The starting design is an antibody Fv modelled against D-lactate dehydrogenase from Chryseobacterium, possibly just one domain of it. Every structure and binding effect here is inferred by computation, and none has been observed.

Target: MKVIIYNINQEDKKLLALANRKKHKITIITSPLDETTVYFADSKDVVILTDHISPEIIELLSSLNIKYLLFDSDELSPAETSLIKNKGFTFIQIKNSDQKPKAFQIIDILDEWEKSDKDHSERK

Starting Fv: VH: EVQLLESGGGVVQPGGSLRLSCAASGFTFSRFSMNWVRQAPGRGLEWVSAIGVLGRKIYYADSVKGRFTISRDNSKNTLYLQMNSLRAEDTAVYYCAKLSPAEHGDELPPVLDYWGQGTLVTVSS VL: DIVMTQSPLSLPVTPGEPASISCRSSQSLLANDGDSYLDWYLQKPGQSPQLLIYLASKRFSGVPDRFSGSGSGTDFTLKISRVEAEDVGVYYCMQMFRTPHTFGQGTRLEIK

Folding the sequences together gives this model.
Amino acid sequence: MKVIIYNINQEDKKLLALANRKKHKITIITSPLDETTVYFADSKDVVILTDHISPEIIELLSSLNIKYLLFDSDELSPAETSLIKNKGFTFIQIKNSDQKPKAFQIIDILDEWEKSDKDHSERK
Amino acid sequence: EVQLLESGGGVVQPGGSLRLSCAASGFTFSRFSMNWVRQAPGRGLEWVSAIGVLGRKIYYADSVKGRFTISRDNSKNTLYLQMNSLRAEDTAVYYCAKLSPAEHGDELPPVLDYWGQGTLVTVSS
Amino acid sequence: DIVMTQSPLSLPVTPGEPASISCRSSQSLLANDGDSYLDWYLQKPGQSPQLLIYLASKRFSGVPDRFSGSGSGTDFTLKISRVEAEDVGVYYCMQMFRTPHTFGQGTRLEIK
């Protein structure tokens, strides 16, 4: 899948590259997701976020045919969740876990979404 | 091809005002953050201001804050700089520049990849 | 504001010889992502600036491989392995670490 990640730190960048093993095409944006950088996500399948997202940015992303959002943040409000769902995104929030590093959780989610897309396309 | 064309420069007295325009073509203007950078005659480059795609994230250099106003009209593919309370030290060639992701590699930082030809502002009595 | 200091300010070279330009920042440009946010520009005579190097060491599209950048944190270097006549102009370093963004004073490269 074509994946874009905003505002990732050096340790997480290294772990994600190790976990990914060149499986997904991961693009790193070295700035936060805001109106300066939102259109860098054009033509991507998945946006990975480490910060809150404003309603205006959700609206702009919805115009780019983004299918999936992955949140690496500790909270989304019920209002934020409802807005994201209403725009037609499929999304998951990753929580910290002692059982698996989040870089590997991200790759598992990407693999699951890629498999789901392939199964749907083959049934047509 | 990307093209940026500045206009609206001229001679003005101290305390006066000018409005600069930057006409954009060859790319989807509404999808890119835009910047102003200036160069005093025989001097180096100075970053002036930046504006996001919605016109809401706006930044200024301290030397112009409160006197200059950056804006954009996405329906006209045009960037603006309203300059008020002009001073002699504002005399410069003013460039508009496009902020884009760098095109190669796994990390694509924002860079100023295309610049216009500039318009001269002269502030003198 | 982050102050950017270039040396030398004037650099006469013979065609075919190497050239080296230093840039220092008053504060570290090294971000949490492990990259240093330092760009290099060339302004040829009568032209607008053009991007050469970003993230201290990465060549922008279409830039010849005789240009290279190095350094991290506060100390950065631009090198030209063999200077050509078309390389004449003023070279600027620029920090992209935080607003307000700032440039070095420029290094004028001239053919002697």
């Amino acid at each position: 899948m074509k994946v874009i990640i905003y505002n990732i730190n050096q340790e997480d960048k290294k772990l994600l590259a190790l976990a990914n093993r060149k499986k997904h095409k991961i693009t790193i944006i070295t700035s936060p997701l805001d109106e300066t950088t939102v259109y860098f996500a054009d033509s991507k399948d998945v946006v990975i976020l480490t910060d809150h997202i404003s309603p205006e940015i959700i609206e702009l992303l919805s115009s780019l045919n983004i299918k999936y959002l992955l949140f690496d943040s500790d909270e989304l409000s019920p209002a934020e969740t409802s807005l994201i769902k209403n725009k037609g995104f499929t999304f998951i929030q990753i929580k910290n876990s002692d059982q698996k590093p989040k870089a590997f959780q991200i790759i598992d989610i990407l693999d699951e979404w890629e498999k789901s897309d392939k199964d749907h396309s083959e049934r047509k | 091809e990307v093209q940026l064309l500045e206009s609206g420069g001229g001679v003005v007295q101290p305390g006066g005002s000018l409005r600069l325009s930057c006409a954009a073509s060859g790319f989807t203007f509404s999808r890119f953050s835009m910047n102003w950078v200036r160069q005093a005659p025989g001097r180096g480059l100075e970053w002036v201001s930046a504006i996001g795609v919605l016109g809401r994230k706006i930044y200024y250099a301290d030397s112009v804050k409160g006197r200059f106003t950056i804006s954009r009209d996405n329906s006209k593919n045009t960037l603006y700089l309203q300059m008020n309370s002009l001073r002699a030290e504002d005399t410069a060639v003013y460039y508009c520049a496009k902020l884009s992701p760098a095109e190669h590699g796994d990390e694509l930082p924002p860079v100023l990849d295309y610049w216009g030809q500039g318009t001269l502002v002269t502030v003198s009595s | 504001d982050i102050v950017m200091t270039q040396s030398p300010l004037s650099l006469p070279v013979t065609p075919g010889e190497p050239a080296s330009i230093s840039c220092r920042s008053s504060q570290s440009l090294l971000a949490n992502d492990g990259d240093s946010y330092l760009d290099w520009y060339l302004q040829k005579p009568g032209q607008s600036p053009q991007l050469l190097i970003y993230l201290a060491s990465k060549r922008f599209s279409g830039v010849p491989d005789r240009f290279s950048g190095s350094g991290s944190g506060t100390d950065f270097t631009l090198k030209i392995s063999r200077v050509e006549a078309e390389d004449v102009g003023v070279y600027y370093c620029m920090q992209m670490f935080r607003t307000p963004h700032t440039f070095g004073q420029g290094t004028r490269l001239e053919i002697k």

Residues are numbered sequentially along each chain, without an antibody numbering scheme. Heavy-chain CDR-H2 gathers around Glu35 in a target loop, while CDR-H1 meets the target's Thr36, Tyr39 and Asp42. CDR-H3 pairs its backbone with a target strand at Ile28 and rests on Phe40. Light-chain CDR-L1 reaches the target's Gln10, Lys13 and Thr30. Each variant is built on, and compared with, the best design so far: the incumbent.

What does heavy-chain K57L do? Lys57, in CDR-H2, lies against the target's Glu35 and hydrogen-bonds to it through its backbone.

Prediction: The swap is predicted to strengthen binding, and this variant becomes the incumbent. Leu57 keeps the backbone bond and packs against both Asp34 and Glu35 of the target. Lysine had no salt bridge to lose, so a compact nonpolar side chain may simply cover this loop better.

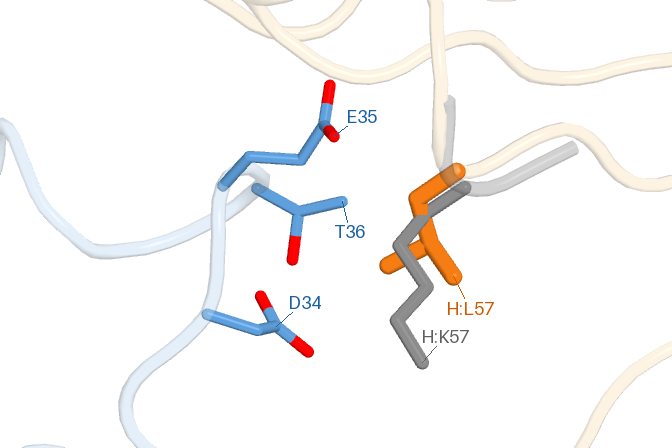
Heavy-chain K57L, with the old side chain gray, the new one orange, and target Asp34, Glu35 and Thr36 blue. The close-ups each come from a single predicted structure, whose polar contacts are dashed; the text counts only contacts that most of the models share.

How does heavy-chain L54H fare? Leu54 bonds to the target's Glu35 through its backbone and nestles among Glu35, Glu56 and Leu60.

Prediction: This variant is far less likely to bind, by the model, which cannot place it with confidence. A flat, polar ring is probably a poor substitute for leucine against the target's Leu60. Leu54 stays.

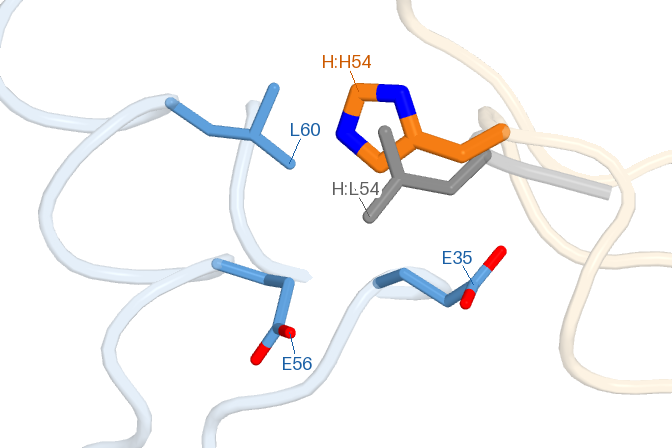
Heavy-chain L54H overlaid on the incumbent's pose, with target Glu35, Glu56 and Leu60.

What about heavy-chain R56T? Arg56 forms a salt bridge with the target's Glu56 and a backbone hydrogen bond to Glu35.

Prediction: Predicted affinity is about the same, so the incumbent stands. The salt bridge goes, as does heavy-chain Leu54's contact with target Glu56, but Thr56 hydrogen-bonds to Glu35. One polar contact may be standing in for another.

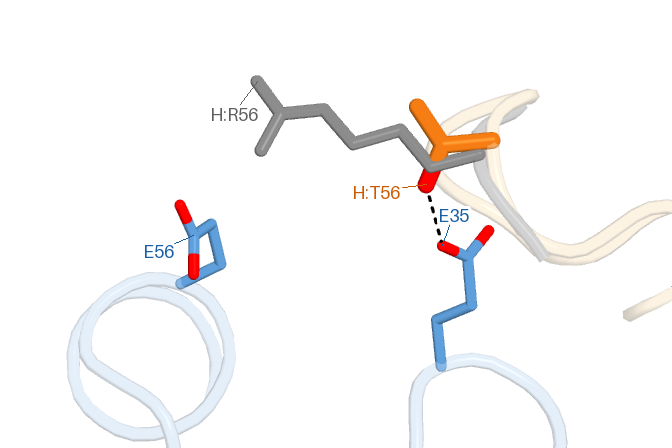
Heavy-chain R56T beside target Glu35 and Glu56.

What happens with heavy-chain L57H? Leu57 covers the target's Asp34 and Glu35, with its backbone bonded to the latter.

Prediction: Histidine is predicted to be very damaging, and Leu57 is retained. No reliable pose emerges. Since both lysine and leucine fit here, the trouble may be the rigid ring, which cannot settle against the loop as an aliphatic chain can.

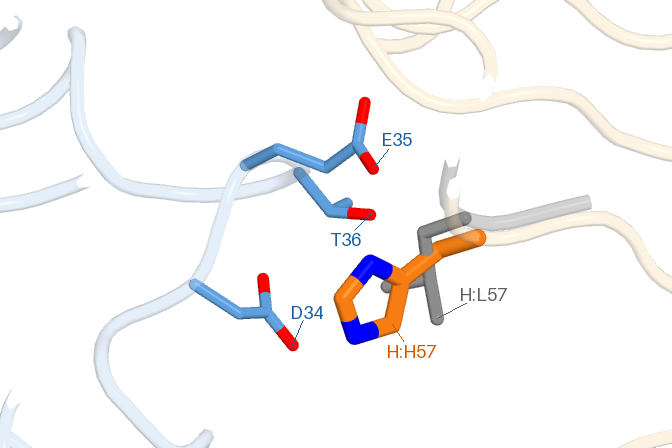
Heavy-chain L57H near target Asp34, Glu35 and Thr36.

What follows from heavy-chain P110V? Pro110, in CDR-H3, rests on the target's Ser31 and Phe40.

Prediction: The swap is predicted to be harmless but brings no gain, and is left behind. Val110 keeps the Phe40 contact without Ser31. Elsewhere, heavy-chain Leu108 gains a backbone bond with target Thr30, and heavy-chain Leu54 loses touch with target Glu56. A small nonpolar group against Phe40 seems sufficient at this position.

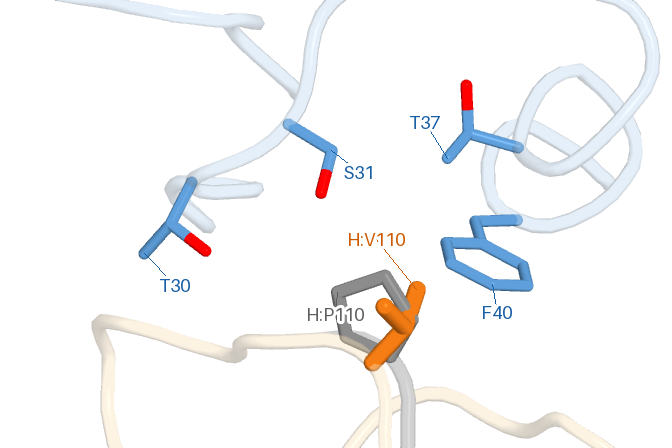
Heavy-chain P110V with target Thr30, Ser31, Thr37 and Phe40.

Where does heavy-chain G52N lead? Gly52, in CDR-H2, only grazes the target's Glu35 and Thr36.

Prediction: Predicted affinity is much lower, with no dependable pose, so glycine remains. Its sparse contacts do not explain this. There may be no room for a side chain, or the loop may need a backbone shape that glycine adopts most easily.

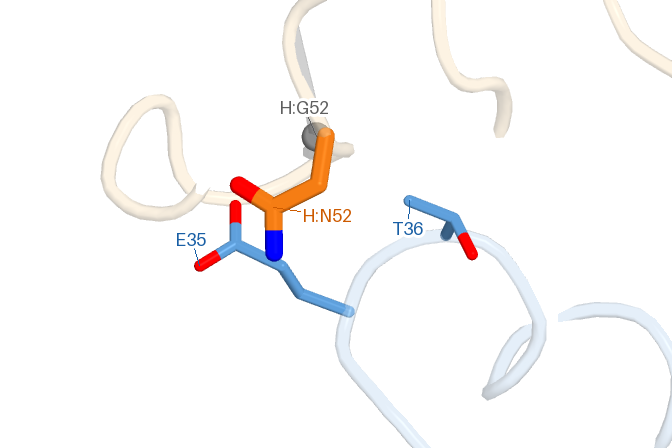
Heavy-chain G52N superimposed on the incumbent's pose, near target Glu35 and Thr36.

What is the effect of heavy-chain R31G? Arg31, in CDR-H1, lies along the target's Tyr39 and forms a salt bridge with Asp42.

Prediction: The swap is predicted to weaken binding severely and is dropped. The model finds no convincing placement. Glycine can supply neither the packing nor the charge, and may also loosen the loop; this variant cannot separate those effects.

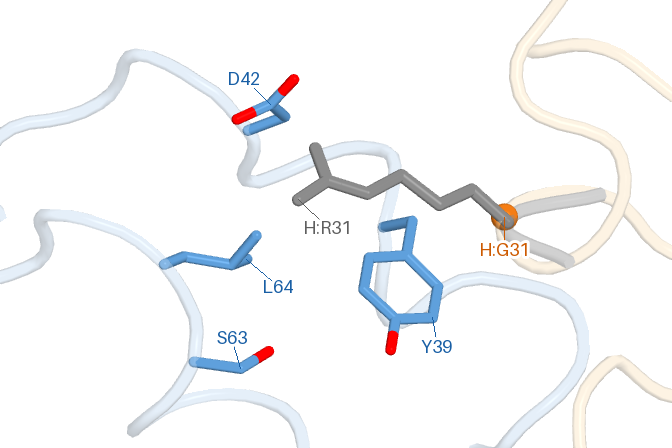
Heavy-chain R31G laid over the incumbent's pose, with target Tyr39, Asp42, Ser63 and Leu64.

How does light-chain N32Q compare? Asn32, in CDR-L1, makes a backbone-to-backbone hydrogen bond with the target's Gln10.

Prediction: Glutamine is predicted to be tolerated, without displacing the incumbent. It preserves that bond and adds packing on target Asn9, while heavy-chain Glu107 loses contact with target Ile28 and Thr30. The backbone bond, available to either residue, is probably what counts.

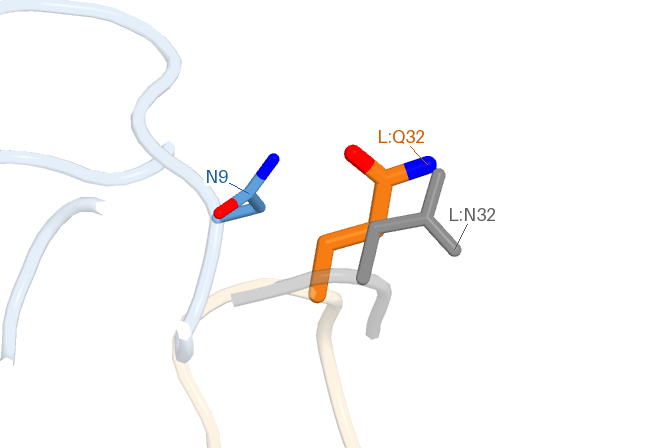
Light-chain N32Q next to target Asn9.

What comes of heavy-chain S33A? Ser33, in CDR-H1, sits against the target's Thr36.

Prediction: Alanine is predicted to be helpful, making this the new incumbent. It touches the same Thr36, so the contacts alone do not explain the gain. Serine's hydroxyl had no hydrogen bond to the target, and a methyl group may be cheaper to bury there.

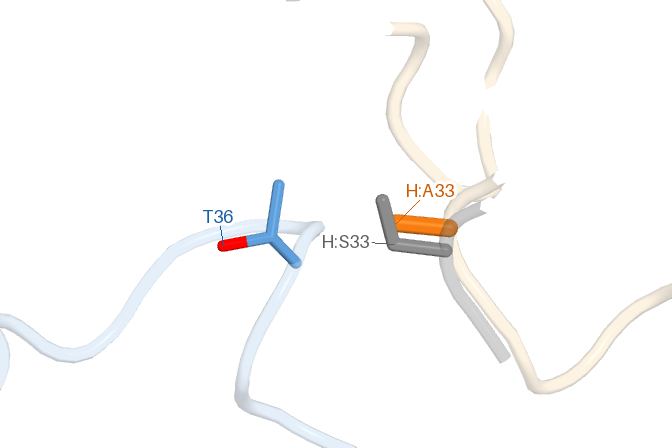
Heavy-chain S33A against target Thr36.

What does the model make of light-chain N32R? Asn32 still meets the target through its backbone bond with Gln10.

Prediction: Binding is predicted to be essentially unchanged, and Asn32 stays. Arg32 keeps the Gln10 bond and adds hydrogen bonds to the side chain and backbone of target Asn7. Such bonds may do little more than replace those with water. As with glutamine, extra contact brings no clear benefit.

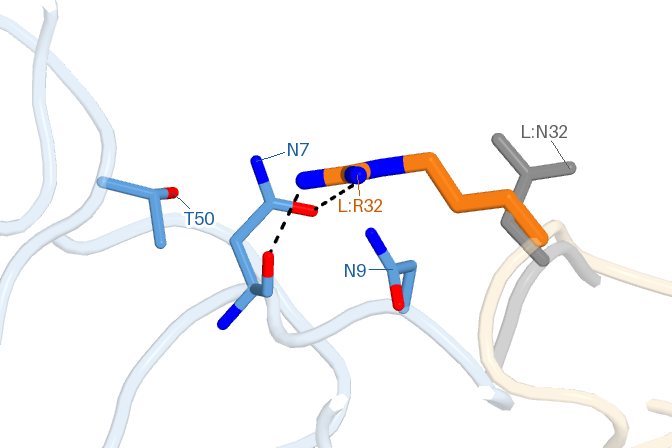
Light-chain N32R with target Asn7, Asn9 and Thr50.

How does light-chain Y37M play out? Tyr37, in CDR-L1, packs against the target's Thr30 and hydrogen-bonds to its side chain and backbone.

Prediction: The variant is more likely to bind, by the model, and takes over as incumbent. Met37 gives up those bonds and only brushes target Thr30 and Ser31. However, light-chain Asp33 gains a backbone bond with target Ile8 and packs against Ile8 and Lys13. Removing the bulky ring may let CDR-L1 settle more favorably, so the benefit appears to be indirect.

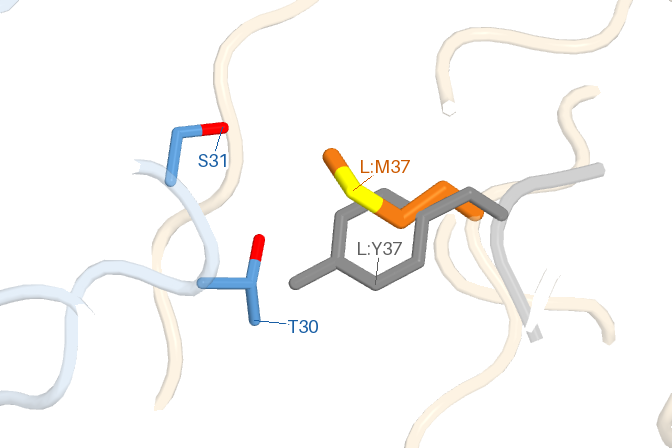
Light-chain Y37M beside target Thr30 and Ser31.

What does heavy-chain R56T do in this background? Arg56 still pairs with the target's Glu56 and bonds to Glu35 through its backbone.

Prediction: Again the swap is predicted to be neutral, and it is not carried forward. Thr56 holds the backbone bond to Glu35 and adds a side-chain bond to it. The repeated result suggests that the salt bridge is replaceable.

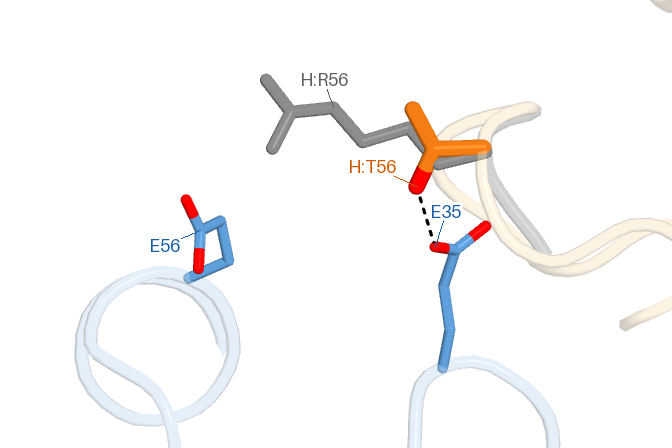
Heavy-chain R56T with target Glu35 and Glu56.

What happens under heavy-chain V53L? Val53, in CDR-H2, packs against the target's Glu35 and Tyr39, and its backbone bonds to both the backbone and side chain of Glu35.

Prediction: Leucine is predicted to be harmful, so Val53 is kept. The packing partners remain, but the backbone-to-backbone bond disappears, along with heavy-chain Arg56's bond to target Glu35. Light-chain Asp33 picks up a contact with target Thr30. The longer side chain probably nudges CDR-H2 out of its close fit around Glu35.

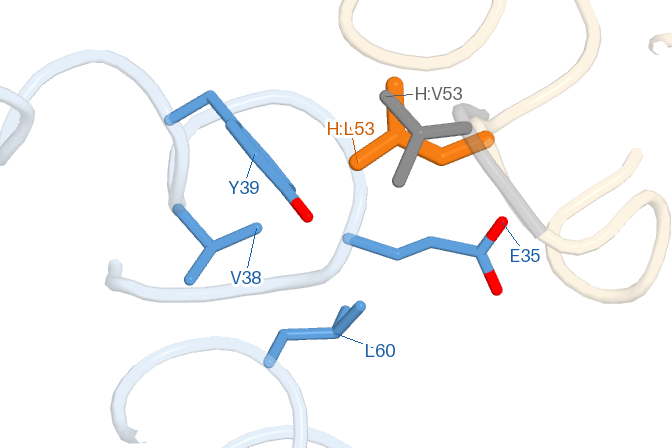
Heavy-chain V53L among target Glu35, Val38, Tyr39 and Leu60.

How about heavy-chain S30G? Ser30, in CDR-H1, makes only glancing contact with the target's Tyr39.

Prediction: Predicted affinity holds steady, as does the incumbent. Gly30 is just as marginal to Tyr39, suggesting that the serine side chain contributes little at this edge of the interface.

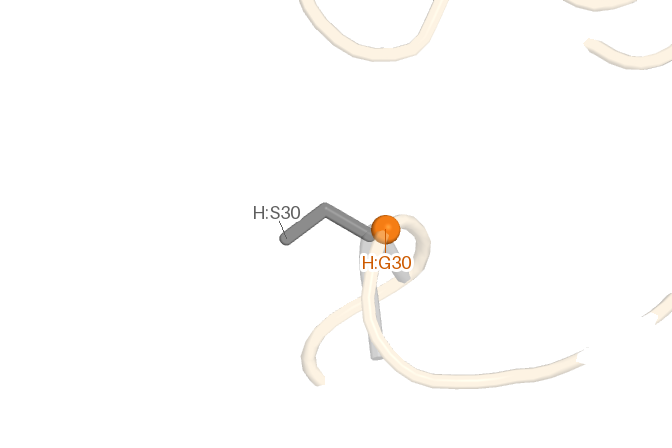
Heavy-chain S30G, with no target residue near enough to be drawn.

What results from heavy-chain P101L? Pro101, in CDR-H3, packs against the target's Phe40.

Prediction: The swap is predicted to weaken binding sharply and is set aside. The pose shifts, Leu101 scarcely reaches Phe40, and heavy-chain Arg56 loses its backbone bond to target Glu35. Proline's compact ring probably both fits against Phe40 and holds CDR-H3 in shape.

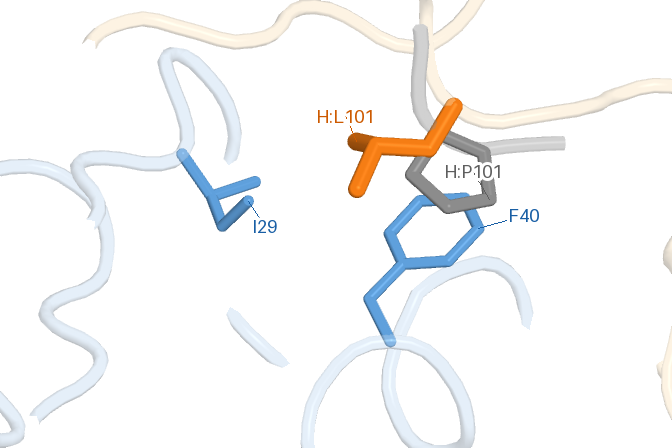
Heavy-chain P101L near target Ile29 and Phe40.

The best design overall carries heavy-chain S33A+K57L and light-chain Y37M. It is far more likely to bind than the starting design, by the model, though confidence in its interface is only moderate.

Final Fv: VH: EVQLLESGGGVVQPGGSLRLSCAASGFTFSRFAMNWVRQAPGRGLEWVSAIGVLGRLIYYADSVKGRFTISRDNSKNTLYLQMNSLRAEDTAVYYCAKLSPAEHGDELPPVLDYWGQGTLVTVSS VL: DIVMTQSPLSLPVTPGEPASISCRSSQSLLANDGDSMLDWYLQKPGQSPQLLIYLASKRFSGVPDRFSGSGSGTDFTLKISRVEAEDVGVYYCMQMFRTPHTFGQGTRLEIK

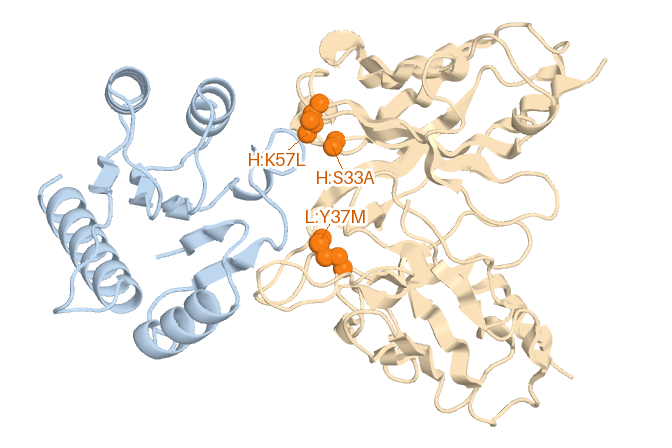
The final complex, with the target pale blue, the binder pale orange, and side chains that differ from the start as orange spheres.

For this target, the predictions favor a close grip on its Glu35, made largely by the heavy-chain backbone from positions 53 to 57. Around it they favor glycine at heavy-chain 52, valine at 53, and leucines at 54 and 57. They also favor heavy-chain Ala33 against target Thr36, heavy-chain Arg31 across target Tyr39 and Asp42, and heavy-chain Pro101 on target Phe40. At light-chain 37, flexible methionine is preferred to tyrosine.

The backbone pairing of CDR-H3 with target Ile28 persists in the final model, as do salt bridges from heavy-chain Glu107 and light-chain Asp35 to target Lys13, joined by one from light-chain Asp33. No swap tests these directly. Heavy-chain 30, 56 and 110 and light-chain 32 accept the alternatives tried.

The predictions argue against histidine at heavy-chain 54 or 57, added bulk at 52, 53 or 101, and removing the side chain of heavy-chain Arg31. Shape and backbone fit appear to matter more here than extra side-chain hydrogen bonds.